# Exploring a minibinder's interface with a DUF922 protein

The target is a DUF922 domain-containing protein from Flavobacteriaceae, and the binder is a 69-residue minibinder.

Target sequence: MYFKLLFIGFCLLNIQTDVATITWSEDYNLTWSDFKGPIETASDAVAITASGISFGYAIKSENKEVSGFKTKILAHFYPEKSWYKAALADEHILAHEQFHFNITELYARKFRERVARLQPSTDVSFQLEALHKEINRELAAKQIQYDAETDFSRDFEQQAIWEKYIEQELAKLATYKSEE

Starting design: MKIEDLLKKALKAASSGADDEDDKKFLKKVAKEFLKEFVKEIVDDEDLEESEDYKPKVSESLNKNKNKR

A model of the two together, with the target as the first chain:
Amino acid sequence: MYFKLLFIGFCLLNIQTDVATITWSEDYNLTWSDFKGPIETASDAVAITASGISFGYAIKSENKEVSGFKTKILAHFYPEKSWYKAALADEHILAHEQFHFNITELYARKFRERVARLQPSTDVSFQLEALHKEINRELAAKQIQYDAETDFSRDFEQQAIWEKYIEQELAKLATYKSEE
Amino acid sequence: MKIEDLLKKALKAASSGADDEDDKKFLKKVAKEFLKEFVKEIVDDEDLEESEDYKPKVSESLNKNKNKR
């Protein structure tokens, strides 16, 4: 029986999923080699950025009272769900995709900021779930606005304006960047 | 409490914004890995011996955004 227990323990320690994610960081810029997903040839898009917010929370209860909570909030890029058409892509388009990911980080920072104002209470899980939904609605709307106003990168002037705007907004929330 | 029990509880509502079944399956895999990292951080920070347990929960969102030439 100890052989089975050892094997199970070994498998748990050695199981790694092949799911790749890239966590947003100031020190890493996307390259086209990060876009590893199958190309949708029927699409008129040159590239697709797949990104999102990973959100976890845990509530600590002591004597049936909420005594604390912890959260983890990360902006992730998903290489396996992101693709590009190499014949059509260039550095300008790559910058546009990078800023899709930067917008996801901006909303991760906004989420962290709003969570930082919450206090432990019996309602905190409901408040966290509500913030999560609100942030994702706002993120989705901002991503649509970015594409609409830049004409999907084709309006170079608006692209430059948006890049500066997002950089400024990220800087305002620098204290809410992920520690790793 | 067992890590497996925490993982099971935390994966109940793992995906948000996904319409495609392949995307939902993908996001559940991401949530599982994220949860393992999160639970490890909780354990390392708290020195969890017994008393009170955290009730972890995770979710993932997905936005797919286009550009055009």

The binder lays a long strand, from about Tyr54 to Asn67, alongside target residues 46 to 59, pairing backbone to backbone. Its second helix rests Phe26, Val30, Phe34 and Phe38 on the neighboring surface, flanked by salt bridges to target lysines. All structures and binding outcomes here are computed; none is measured.

The starting design is the first lead, and mutations carry forward only when a design replaces the current lead. Residues belong to the binder unless marked as the target's.

## 1. Phe26Glu, Phe38Trp and Tyr54Leu

With these mutations, the binder is predicted to grip the target far less well. Glu26 keeps target Lys81 but loses Val19, Tyr78 and Glu80. Trp38 retains most of the phenylalanine's contacts, while Leu54 holds target Ala58 but releases Ile59, Lys60 and Lys70. Lost aromatic packing may be responsible, though no mutation is tested alone.

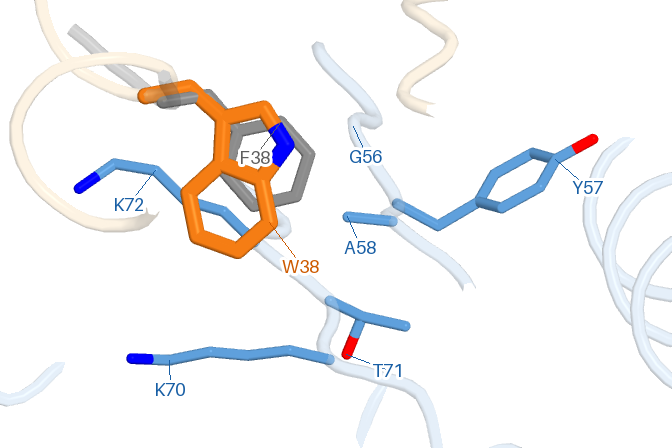
Phe38Trp near target Gly56, Tyr57 and Lys72, with the old side chain gray, the new one orange and target residues blue. Dashes in these pictures mark polar contacts in a single prediction; the description keeps to bonds found in a majority of the models.

## 2. Phe26Gln and Lys57Val

These substitutions would probably leave binding about the same. Gln26 touches only target Lys81, and Val57 keeps its backbone pairing with target Tyr57 while losing the salt bridge to target Glu129. Both the ring at 26 and that bridge seem dispensable, which shifts suspicion in design 1 toward positions 38 and 54.

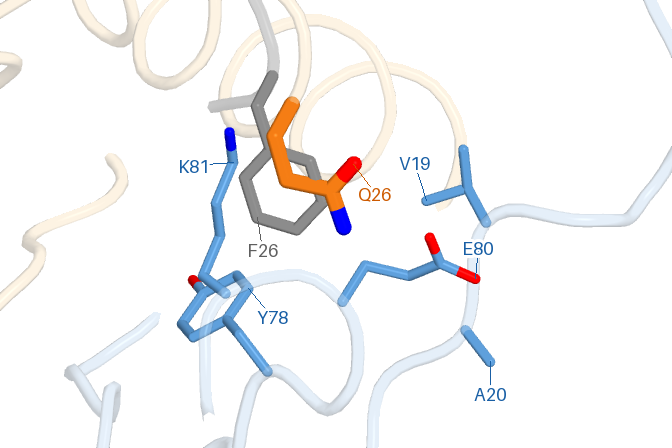
Phe26Gln beside target Tyr78, Glu80 and Lys81.

## 3. Phe38His, Glu46Ile and Lys57Val

This binder is predicted to underperform the current lead. The pose shifts, and the more polar His38 leaves target Gly56, Tyr57 and Ala58, touching only Lys72 and Leu74. Ile46 gives up salt bridges to target Lys60 and Lys70. Since Val57 was tolerated before, the other mutations are likelier causes.

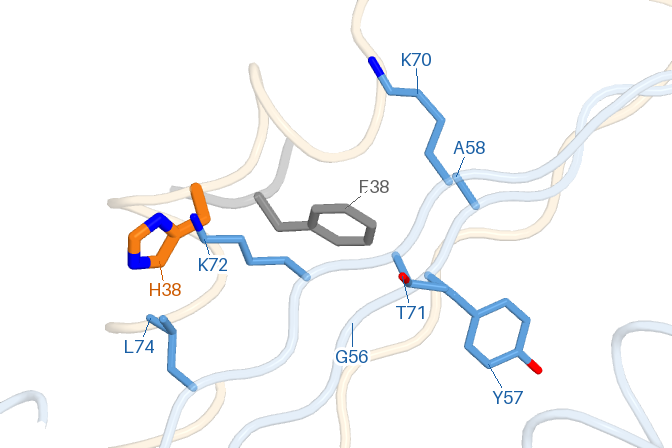
Phe38His among target Gly56, Ala58, Lys72 and Leu74.

## 4. Tyr54Trp and Ser61Thr

Predicted affinity improves with this pair, which becomes the current lead. The larger ring of Trp54 keeps the tyrosine's contacts and reaches target Gly68 and Phe69. Thr61 preserves the serine's hydrogen bonds and adds packing against target Asn136. Either or both may help by covering more surface without disturbing the strand.

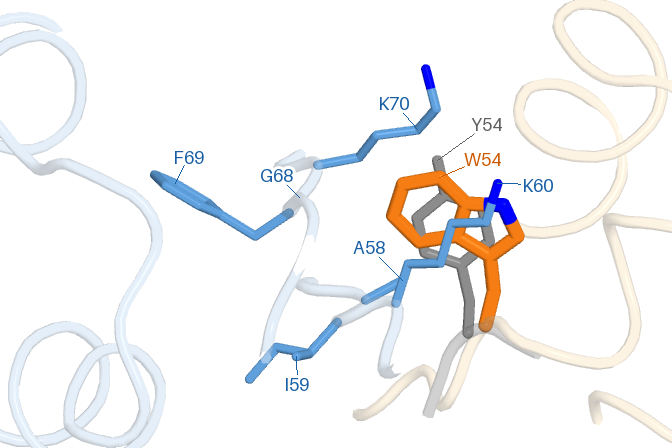
Tyr54Trp near target Ala58, Lys60, Phe69 and Lys70.

## 5. Asp22Trp, Trp54Tyr and Thr61Tyr

With these changes, the modelled grip is far weaker. Trp22 packs on target Lys81, but Tyr54 makes no steady contact. Tyr61 touches target Leu139 and loses the hydrogen bonds to Ile53, Tyr78 and Asn136. Because Tyr54 packed well in the starting design, the bulky ring at 61 is a plausible source of disruption.

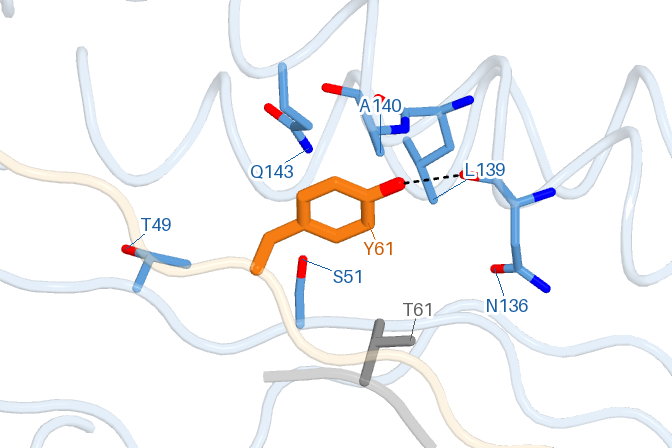
Thr61Tyr near target Asn136 and Leu139, with the old binder laid onto the new pose.

## 6. Ser59Tyr and Asn67Leu

These mutations would probably strengthen binding, and the design becomes the current lead. Tyr59 adds packing against target Phe55, Tyr57, Glu129 and His132, plus a hydrogen bond to Glu129. Leu67 trades hydrogen bonds to target Phe152 and Ser153 for broader packing against Val46, Ala47, Ile93, His96 and Phe152. Both keep their backbone pairing and appear to bury more nonpolar surface, so the credit cannot be divided.

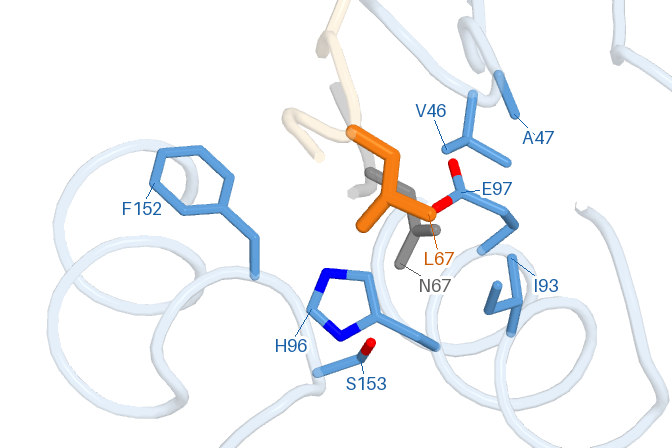
Asn67Leu among target Val46, Ile93, His96 and Phe152.

## 7. Phe34Arg and Asn63Asp

This binder roughly matches the current lead in predicted binding. Arg34 exchanges broad packing, including on target Phe55 and Leu74, for a hydrogen bond to Ser54 and contact with His76. Asp63 still pairs with target Ser51 through its backbone, which may explain why the added charge is tolerated.

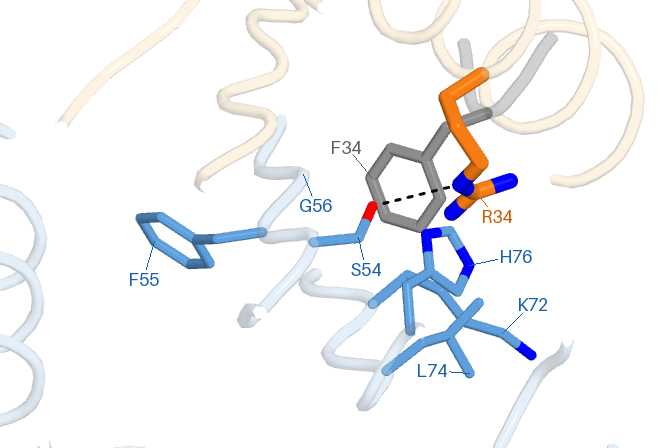
Phe34Arg near target Ser54, Leu74 and His76.

## 8. Leu27Pro, Val30Thr and Leu62Phe

Predicted affinity falls sharply with this combination. No reliable pose emerges, so new contacts cannot explain the result. Previously, Val30 and Leu62 both packed on target Tyr78, which Leu27 only grazed. Proline could break the helix, threonine adds polarity, and phenylalanine might crowd the strand.

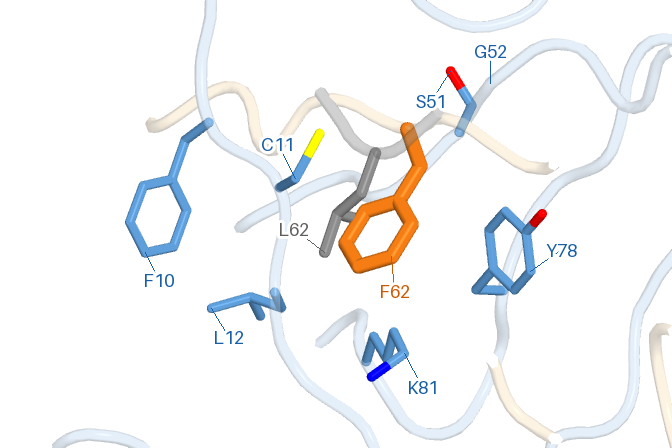
Leu62Phe with target Ser51, Gly52 and Tyr78.

## 9. Leu27Phe, Val30Ala and Asn65Ser

With these mutations, the binder is expected to hold the target far more weakly. Phe27 packs on target Tyr78 and Lys81, while Ala30 leaves Thr21 and Tyr78 for Val19. Ser65 hydrogen-bonds to target His100 but loses Gln143. Designs 8 and 9 both alter positions 27 and 30, suggesting that this part of the helix is sensitive.

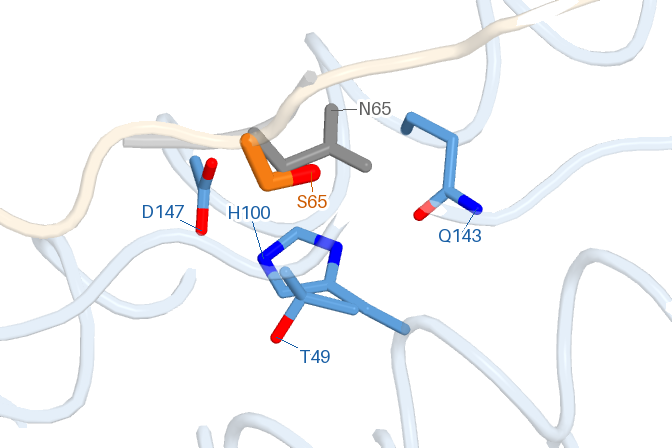
Asn65Ser near target Thr49, His100 and Gln143.

## 10. Phe34Leu and Glu37Asp

These substitutions would probably have little effect on binding. Leu34 keeps only target Ser54 and Lys72, and Asp37 loses contacts that were already marginal. Together with Arg34, this suggests that position 34 does not need a ring.

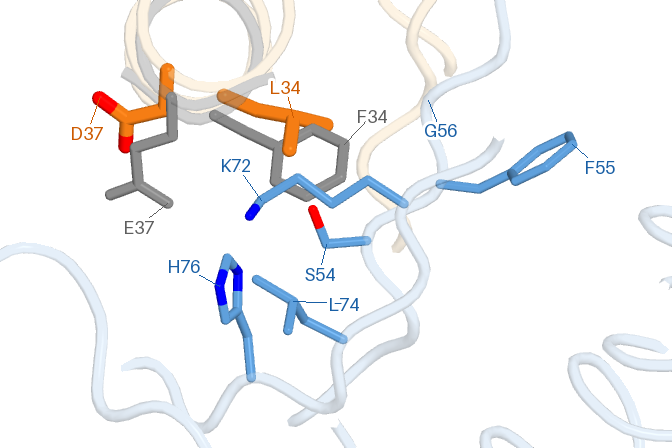
Phe34Leu and Glu37Asp near target Ser54, Lys72 and Leu74.

## 11. Ile42Arg, Tyr59Val and Lys68Pro

This binder is predicted to fall short of the current lead. Val59 retains backbone pairing and contact with target His132, but loses the ring's wider packing and its hydrogen bond to Glu129. Arg42 gains a hydrogen bond to the backbone of target Thr71, and Pro68 still touches target Phe152. The lost tyrosine is a reasonable, unproven explanation.

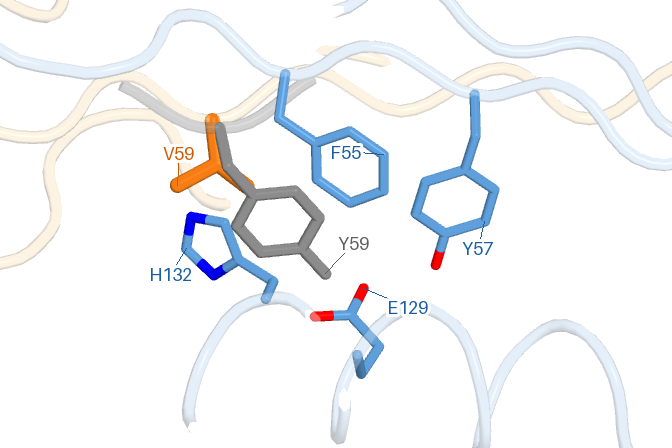
Tyr59Val beside target Phe55, Tyr57, Glu129 and His132.

## 12. Asp53Glu, Pro56Val and Glu60Ser

Computed affinity rises with these mutations, making this the current lead. Glu53 gains backbone pairing with target Ser61, and Val56 packs on target Ala58, which proline only brushed. Ser60 keeps the hydrogen bond to target Ser54 with a smaller side chain. Valine suits strands better than proline and may help extend the pairing. Trp54 loses target Gly68 and Phe69, so those contacts seem optional.

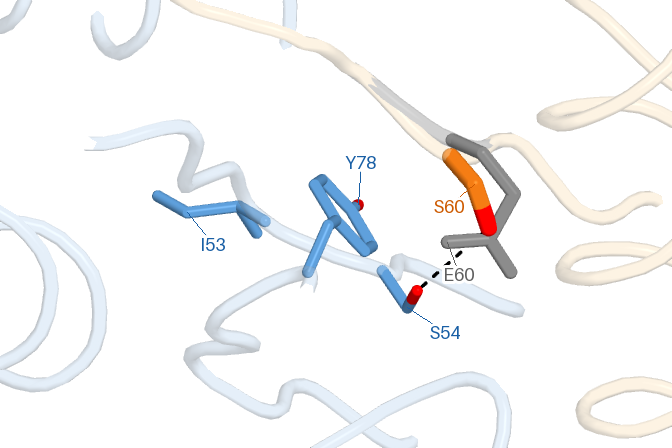
Glu60Ser near target Ile53, Ser54 and Tyr78.

## 13. Lys66Arg and Lys68Arg

With these arginines, the predicted grip is about the same. Arg66 packs on target Ile48 and Arg68 on target Phe152, just as the lysines did. Both swaps preserve a long, positively charged side chain.

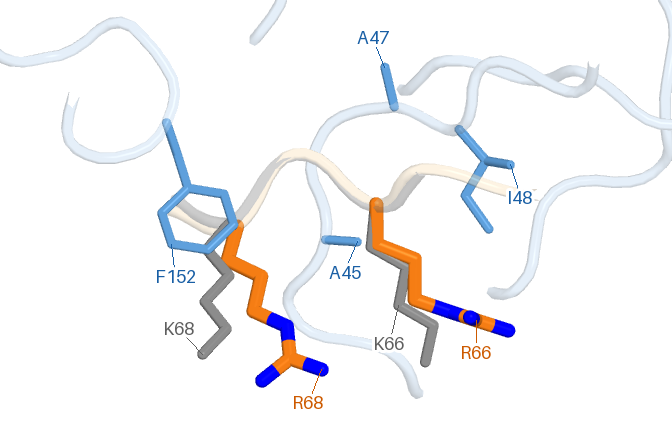
Lys66Arg and Lys68Arg beside target Ile48 and Phe152.

## 14. Glu52Asp and Lys68Glu

These mutations would probably leave binding essentially unchanged. Asp52 gains a salt bridge to target Lys60 but remains near the like-charged Glu62. Glu68 still packs on target Phe152 and adds a hydrogen bond from its backbone to Arg154. The charge at 68 appears to matter little.

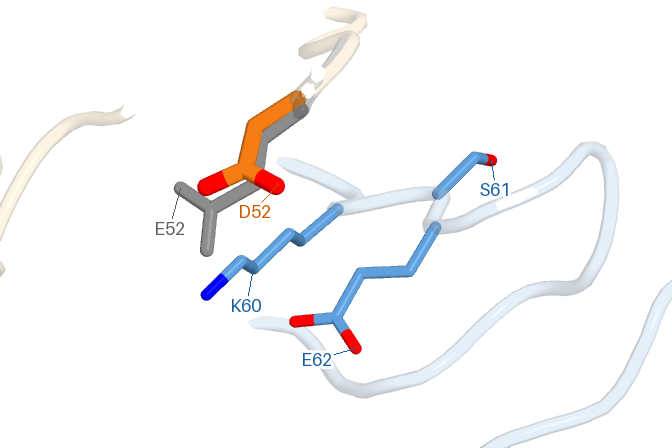
Glu52Asp near target Lys60, Ser61 and Glu62.

## 15. Lys55Leu and Leu67Val

This binder is predicted to perform on a par with the current lead. Leu55 adds packing to its backbone pairing with target Ile59. Val67 keeps target Val46, Ala47, Ile93 and His96, exchanging Phe152 for Glu97. A smaller hydrophobic residue apparently serves here too.

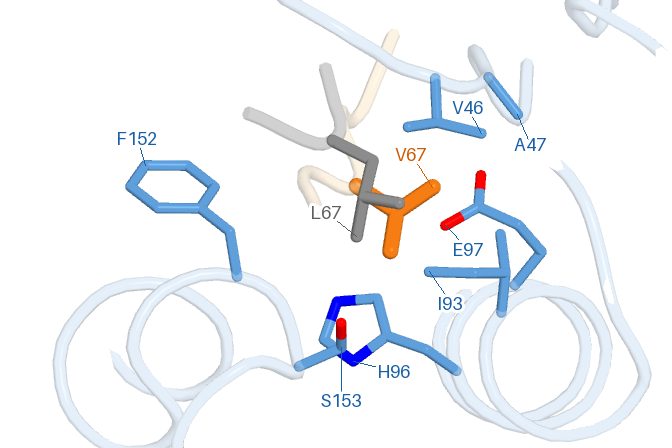
Leu67Val among target Val46, Ile93, His96 and Glu97.

## 16. Phe38Ala, Lys57Arg and Ser60Trp

Predicted affinity drops steeply with this set. Ala38 has no steady contact where phenylalanine spanned target Gly56 to Ala58 and Lys70 to Lys72. Arg57 loses the bridge to target Glu129, a loss tolerated earlier. Trp60 replaces its hydrogen bond to target Ser54 with packing on Ser54, His76 and Tyr78. An emptied site at 38, crowding at 60, or both could be responsible.

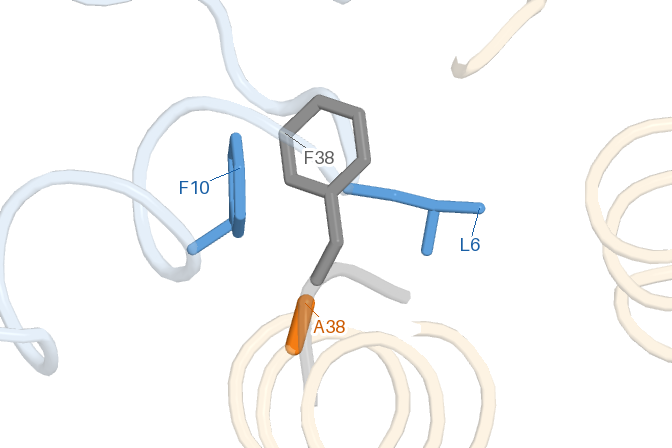
Phe38Ala with target Leu6 and Phe10, the old binder laid onto the new pose.

## What this target wants from a binder

Design 12 is the best overall, with a confidently modelled interface and far better predicted binding than the start. It carries Asp53Glu, Tyr54Trp, Pro56Val, Ser59Tyr, Glu60Ser, Ser61Thr and Asn67Leu.

Final design: MKIEDLLKKALKAASSGADDEDDKKFLKKVAKEFLKEFVKEIVDDEDLEESEEWKVKVYSTLNKNKLKR

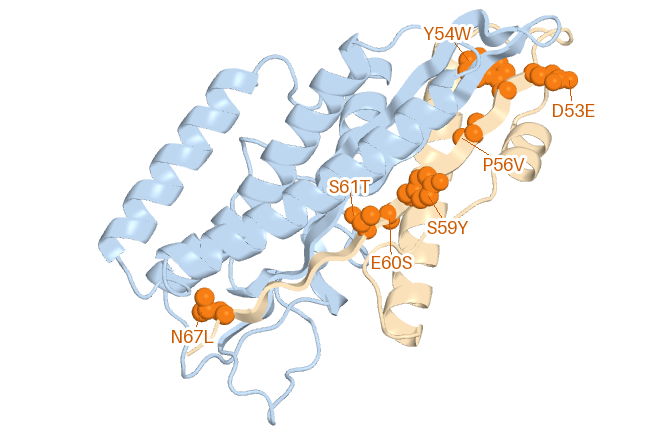
The final complex, with the target pale blue, the binder pale orange and side chains that differ from the start as orange spheres.

The predictions favor a long strand paired with target residues 46 to 61. Along it, they favor tryptophan at 54 against target Ala58 to Lys60, valine at 56, and tyrosine at 59 reaching target Glu129 and His132. Small hydroxyl-bearing residues suit 60 and 61, and leucine or valine suits 67, near target Ile93 and His96.

On the helix, the predictions favor keeping Phe38, since every design replacing it fares worse, even with tryptophan. They also support retaining Leu27 and Val30, along with the strand's Leu62, around target Tyr78. Positions 26, 34, 57, 63, 66 and 68 appear more forgiving.

The changes to avoid are proline within the helix, bulky rings at 60 or 61, and small aliphatic replacements for the rings at 54 and 59. Because mutations always come in groups, each preference remains an inference.